# Designing a nanobody against a YafQ family toxin

The target is a bacterial YafQ family addiction module toxin component.

Target sequence: MAKYTILYHRKFVKDYEKLSNNDRLLVDEVIEKLANGEILDQKYKDHKLKGNLKDFRECHVKPDLLLMYEIQENILHLNLMRVGSHSDLFKK

Starting nanobody, numbered sequentially along the chain: QVQLVESGGGLVQPGGSLRLSCAASGIRIRFATMGWYRQAPGKQRELVARSSTFSFTDYADSVKGRFTISRDNDKSTVYLQMNSLKPEDTAVYYCNIIYIDPDTDEPEDSWGQGTQVTVSS

The predicted pose of the binder on its target:
Amino acid sequence: MAKYTILYHRKFVKDYEKLSNNDRLLVDEVIEKLANGEILDQKYKDHKLKGNLKDFRECHVKPDLLLMYEIQENILHLNLMRVGSHSDLFKK
Amino acid sequence: QVQLVESGGGLVQPGGSLRLSCAASGIRIRFATMGWYRQAPGKQRELVARSSTFSFTDYADSVKGRFTISRDNDKSTVYLQMNSLKPEDTAVYYCNIIYIDPDTDEPEDSWGQGTQVTVSS
């Protein structure tokens, strides 16, 4: 069994639906790794975010395709928050 | 107002096959985690199979290689193909969905009423 239950937040769904089919496949592969509790390879540049986003992590599915997520270890949830370019995720 | 309706249960001989269906209403299942659980008399409900994405599924050890979960997002339906059935697979099978409510942005879950599977000689 996978370690975490995956939850798809509303903004993630909208972001994901804008992606190409190829990008969706890459994102799905990373999600599977995270749901299994795998430690991501250094190439994904996985790290905690800061400030008002300090509860979230981001990783690089590929250059300029970022996945923002949260792991709630106490209830074993993997929350998928956003996916897209730097400007999509961090612009005001 | 997500509702789940299971079907496809019945009586089958050992070694036989059944295909369970779970139709969901009120939600697009593409962005929901769906699973099949079962509960035999006198036992706790247990997870049998879970589907989180098109390419990601997982199974309890007792059913690996015999059961296959799949989904048809256009029909909002998840399936459990059960092959090589054994008497110990006898149980009520429940469909479950876990999702984020788009109006409240809170996690929710829902259960079907269950469908009986009986494997007897």

All structures and binding outcomes here come from computational prediction, not from measurement.

## Round 1

Quick sanity check on the binder mutations R28T, S52R and Y59D: gain, loss or wash?

Prediction: Loss, so the starting design remains the parent. In it, binder R28 forms a salt bridge with target E17, S52 lies against target I6 and hydrogen-bonds through its backbone to Y8, and Y59 grazes target M1. The variant cannot be placed reliably. Losing the charge pair or crowding position 52 could each be responsible.

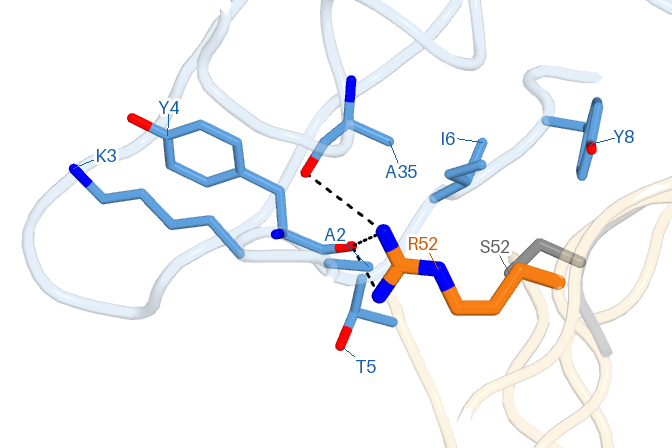
S52R near target I6 and Y8, with the old side chain gray, the new one orange and target residues blue. These views use one predicted model apiece and draw its polar contacts as dashes; the discussion ignores those that don't recur across predictions.

## Round 2

Which direction does the modelled affinity move with F31L?

Prediction: Upward, and this variant becomes the parent. In CDR1, F31 rests against target Y8, V13, Y16 and E17, whereas leucine reaches only V13. Binder R30 replaces R28 as the partner of target E17 and escapes a like-charge encounter with target R24, while binder S52 and T53 settle against target Y8. This rearrangement may outweigh the smaller footprint.

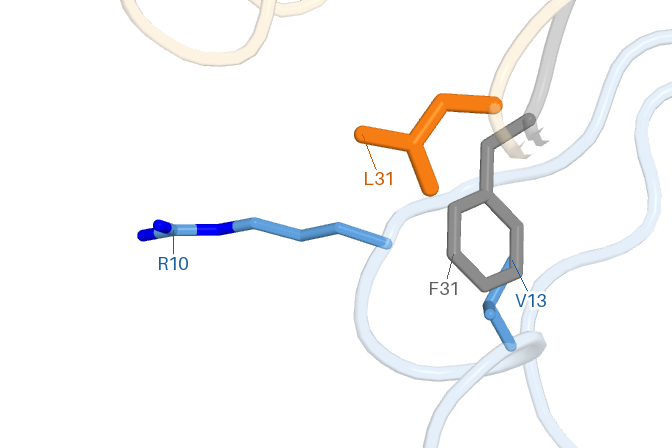
F31L beside target R10 and V13, with the designs superimposed.

## Round 3

With M34V, S55R and Y99W, is the binder expected to become less sticky?

Prediction: No, stickier, and all three carry forward. In CDR2, S55 has no lasting contact, but arginine forms a salt bridge with target D28. Binder position 34 stays off the interface, and 99 only brushes target L7 either way. The new charge pair is a plausible cause, though it is not tested alone.

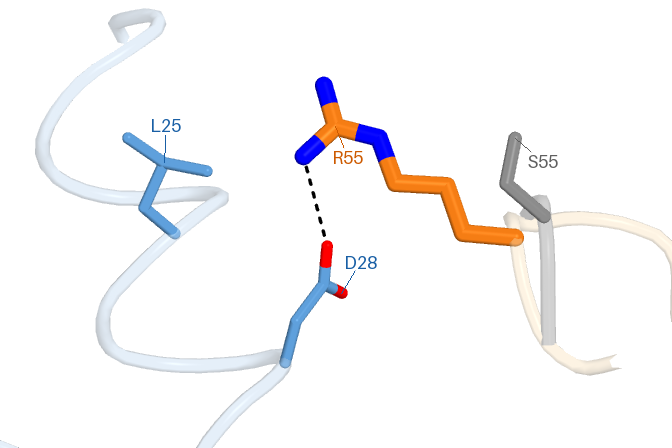
S55R near target L25 and D28.

## Round 4

Do L31Y, S52L and F56L add up to a predicted gain, loss or wash?

Prediction: Gain, giving a new parent with a shifted pose. Binder Y31 extends from target V13 to Y8, Y16 and E17, and hydrogen-bonds to E17. L52 trades serine's packing against target Y8 for A2 and I6, with a backbone hydrogen bond to Y8. L56 keeps target E32 and adds A2, giving up I6, D28 and I31.

Binder R28 regains its salt bridge to target E17, and binder T53 and R55 make polar contacts with target E32. This round cannot divide the credit.

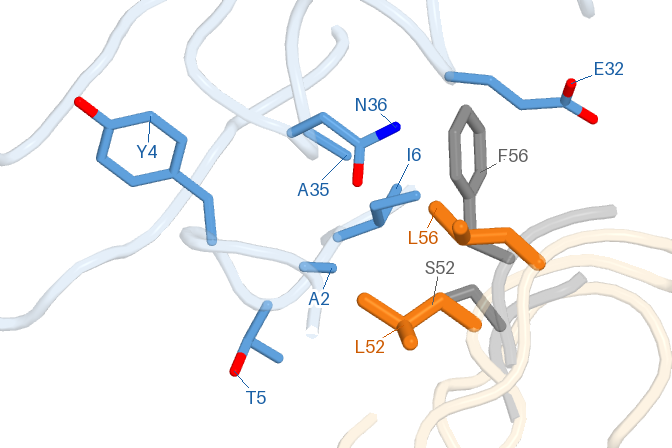
F56L and S52L near target A2, I6 and E32, with the designs superimposed.

## Round 5

Which way do Y31M, R50Y and D58V move the computed affinity?

Prediction: Sharply downward, and the parent stays. Binder Y31 hydrogen-bonds to target E17, R50 to target T5, and both R50 and D58 to the backbone of target A2. No credible pose emerges for the variant, perhaps because several polar anchors change at once.

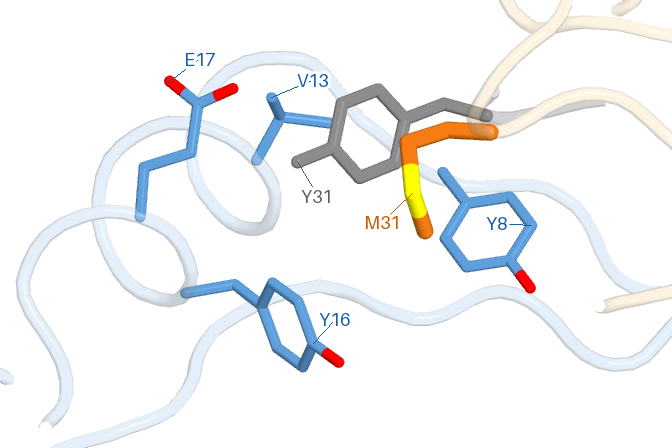
Y31M near target Y8, V13, Y16 and E17, with the designs superimposed.

## Round 6

Does D105Y make the modelled binder less sticky?

Prediction: Yes, much less, so it is dropped. In CDR3, D105 nestles against target H9 and hydrogen-bonds to both H9 and the backbone of R10. Tyrosine only skims H9. A bulky ring seems a poor substitute for a compact carboxylate that can accept both bonds.

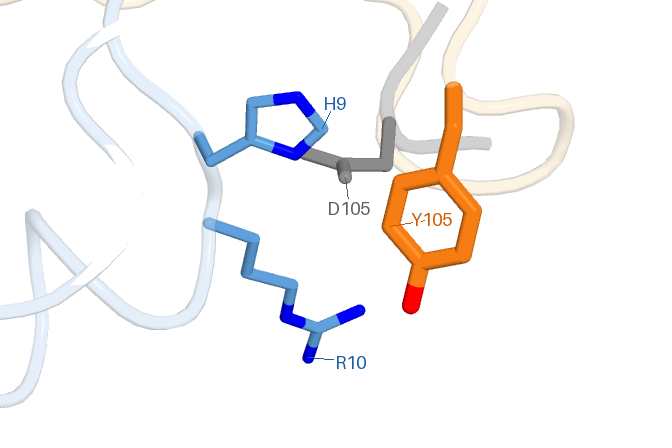
D105Y beside target H9 and R10.

## Round 7

Quick check on the reversion L52S: gain, loss or wash?

Prediction: A large loss, so leucine stays. Serine keeps the contact with target I6 and the backbone bond to Y8, but no longer reaches A2. Binder Y31 also loses target Y16. This single mutation suggests that leucine's nonpolar bulk supports the pose adopted in round 4.

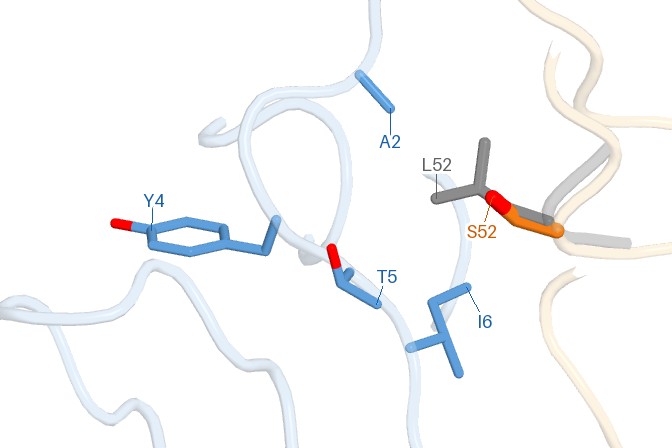
L52S near target A2, Y4, T5 and I6.

## Round 8

Where does the predicted affinity go with D105P?

Prediction: Far downward, leaving the parent unchanged. Proline keeps none of aspartate's contacts with target H9 and R10, and binder I100 also loses H9. Two very different replacements now fare badly, which points to the lost hydrogen bonds as the common cause.

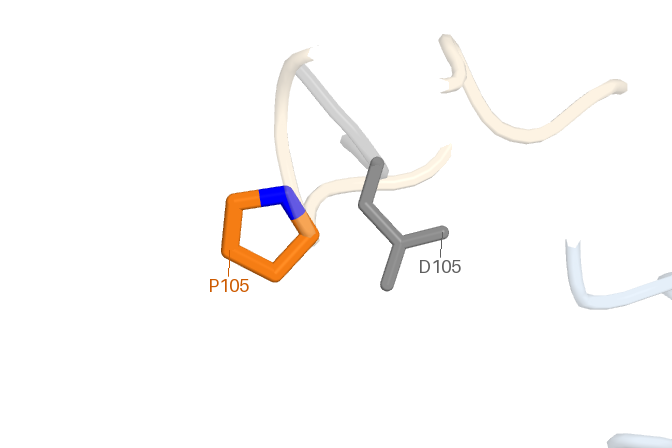
D105P with the designs superimposed and no target residue close enough to be drawn.

## Round 9

With L52M, Y59R and I100G, is the binder expected to lose stickiness?

Prediction: Yes, a great deal, and none is kept. In the parent, L52 covers target A2 and I6, Y59 grazes target M1, and I100 lies along target L7, Y8 and H9. The variant has no dependable pose. Glycine removes a side chain and may loosen CDR3, but the other mutations could also contribute.

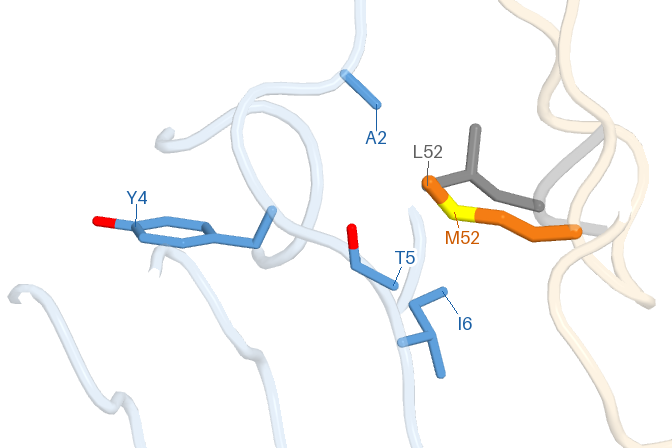
L52M near target A2, Y4, T5 and I6.

## Round 10

Is the reversion W99Y a predicted gain, loss or wash?

Prediction: Wash, and the parent keeps W99. Either ring makes only glancing contact with target L7. The choice between them seems to matter little, which hints that the gain in round 3 comes from its other mutations.

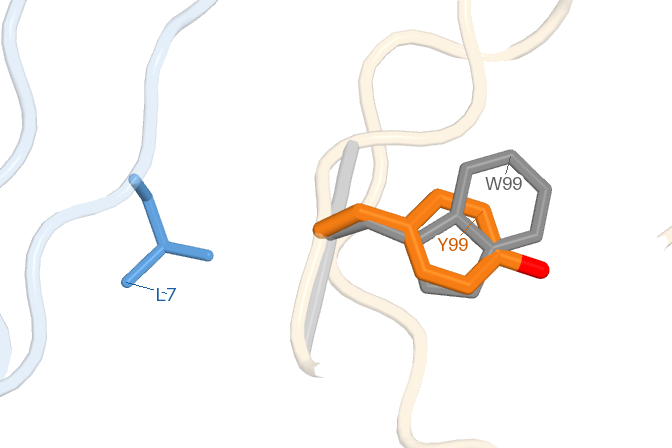
W99Y beside target L7.

## Round 11

Which direction does the modelled affinity take with Y31I and L56V?

Prediction: Steeply downward, so both are discarded. Binder I31 retains only target V13, losing Y8, Y16 and the hydrogen bond to E17. V56 loses target A2 and scarcely meets E32. Both shorter, branched side chains cover less surface, but that may not be the whole explanation, since shrinking position 31 helps in round 2.

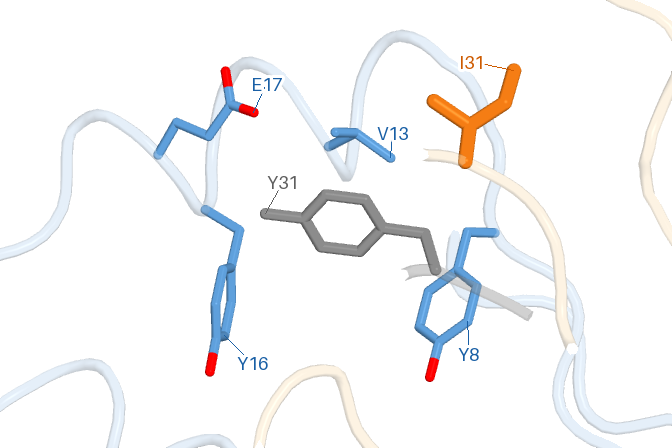
Y31I near target Y8, V13, Y16 and E17.

## Round 12

Does the computed binder become less sticky with T53I?

Prediction: Yes, far less, and threonine stays. Binder T53 hydrogen-bonds to target E32, whereas isoleucine leans against target D28 and I31. The added packing apparently cannot replace a hydroxyl on this acidic stretch of helix.

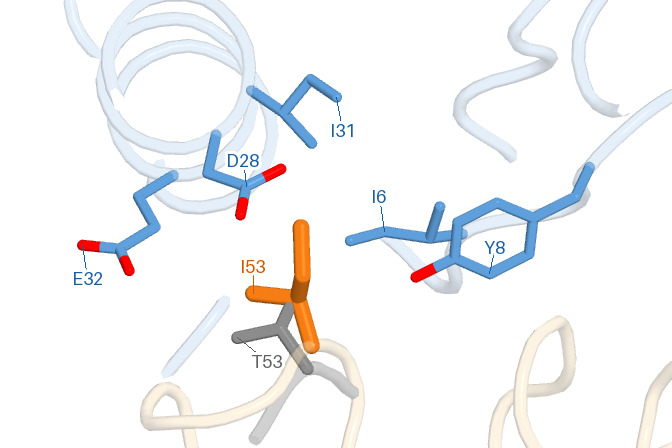
T53I near target D28, I31 and E32.

## Round 13

Quick sanity check on R55N, D58E and I98L: gain, loss or wash?

Prediction: A heavy loss, and the parent stands. Binder N55 gives up arginine's salt bridge to target E32. E58 still touches target M1 but loses the bond to the A2 backbone, as does binder R50. L98 adds target L7 to its contact with T5. The missing polar contacts probably outweigh that addition, though no mutation is isolated.

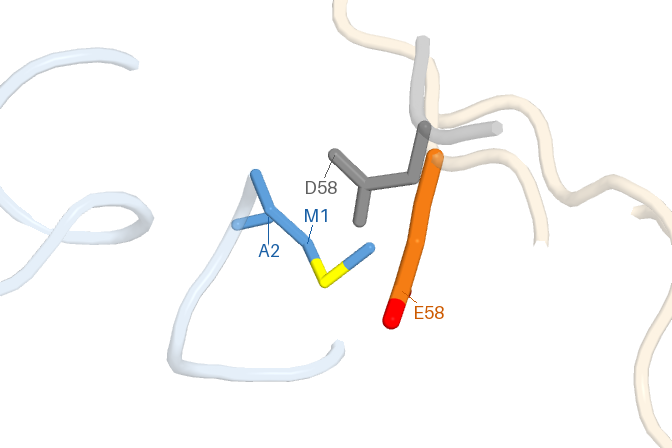
D58E beside target M1 and A2.

## Round 14

Which way does the predicted affinity move with R28E, T53V and D105Y?

Prediction: Strongly downward, so the parent is retained. The pose shifts, and the reversed charge at binder position 28 pairs with target R10 instead of E17. V53 exchanges the bond to target E32 for packing and a backbone bond at Y8. Y105 touches target H9 without aspartate's hydrogen bonds. D105Y is already costly alone, so the other mutations are hard to judge.

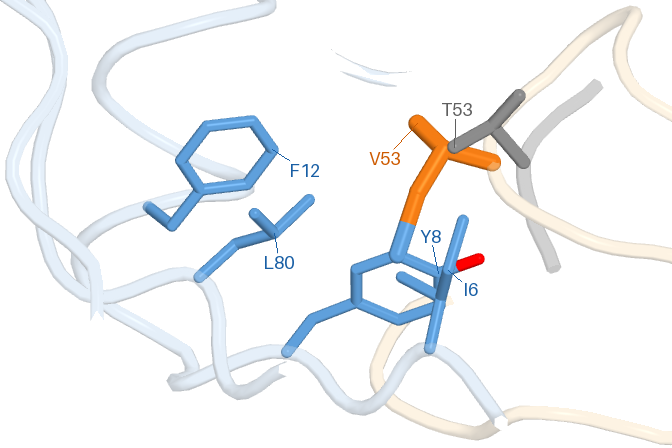
T53V near target I6, Y8, F12 and L80, with the designs superimposed.

## Round 15

With R50Y, T53Y and F54H, is the binder expected to be less sticky?

Prediction: Yes, by a wide margin, and all are dropped. In the parent's CDR2, R50 bonds to target A2 and T5, T53 bonds to target E32, and F54 just brushes target D28. The variant's placement is uncertain. Two large rings may be unable to reproduce those hydrogen bonds.

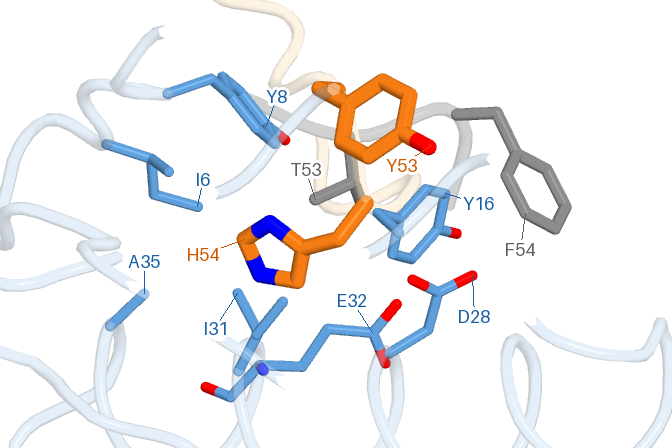
T53Y and F54H near target Y8, D28, I31 and E32, with the designs superimposed.

## Round 16

Do F54E and D109N amount to a modelled gain, loss or wash?

Prediction: Gain, and this variant becomes the parent. Binder F54 only grazes target D28, and glutamate makes no lasting contact. Position 109 in CDR3 stays off the interface. Binder L47 loses target M1, and L52 loses its backbone bond to target Y8. The contacts do not explain the improvement.

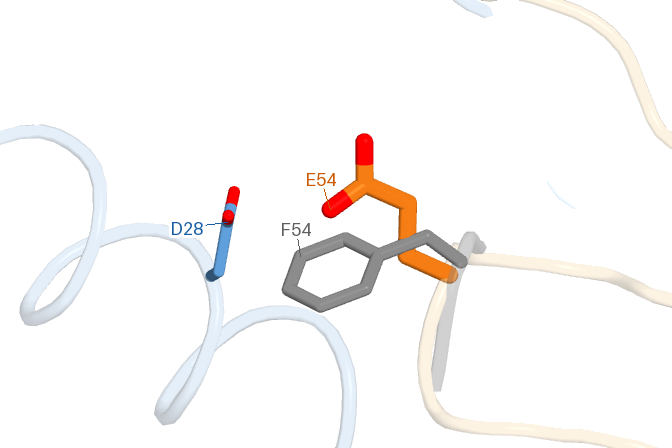
F54E near target D28.

## Round 17

In which direction do Y31S and L52F send the computed affinity?

Prediction: Far downward, so neither is kept. Serine is too short to span Y31's patch from target Y8 to E17, while phenylalanine may crowd L52's place against target A2 and I6. Both explanations are tentative because the variant has no trustworthy pose.

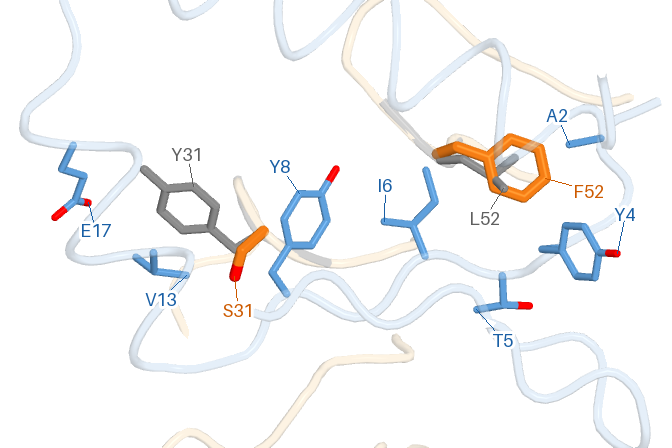
L52F and Y31S near target A2, I6, V13 and E17, with the designs superimposed.

## Round 18

Do R28F, R30K and Y31I make the modelled binder less sticky?

Prediction: Yes, much less, and the parent stays. Binder F28 loses the salt bridge to target E17, K30 loses arginine's hydrogen bond to target Y16, and I31 again reaches only target V13. Together they strip CDR1 of these polar contacts, which probably explains the drop.

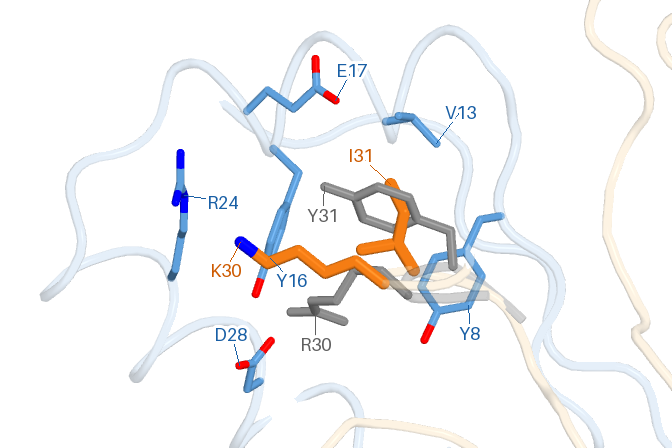
Y31I and R30K near target V13, Y16, E17 and R24.

## The best design

The round 16 variant is best overall, predicted to bind far better than the start and with a confidently modelled interface. It carries F31Y, M34V, S52L, F54E, S55R, F56L, Y99W and D109N.

Final sequence: QVQLVESGGGLVQPGGSLRLSCAASGIRIRYATVGWYRQAPGKQRELVARSLTERLTDYADSVKGRFTISRDNDKSTVYLQMNSLKPEDTAVYYCNIIWIDPDTDEPENSWGQGTQVTVSS

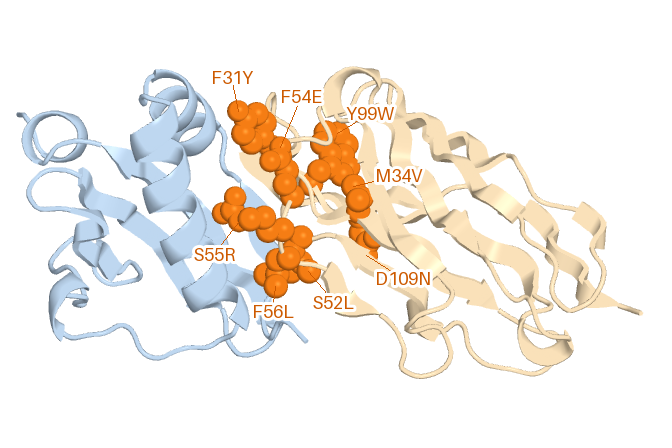
The final complex, with the target pale blue, the binder pale orange and side chains that differ from the start as orange spheres.

## What this target wants

The predictions favor a binder that lies along the target's N-terminal segment and makes polar contacts with the neighboring helices. Single mutations give the clearest support to three binder residues: nonpolar L52 against target A2 and I6, the small hydroxyl of T53 at target E32, and the carboxylate of D105 at target H9 and R10.

Combined mutations also favor tyrosine at binder position 31, spanning target Y8, V13, Y16 and E17, and arginines at 28 and 55, facing target E17 and E32. Binder R50 and D58 hold the backbone of target A2, while L56 and I100 supply nonpolar packing. Position 99 accepts tyrosine or tryptophan.

In this pose, the predictions argue against shrinking binder L52 to serine, removing several polar anchors together, or trading the hydrogen bonds of T53 and D105 for hydrophobic bulk.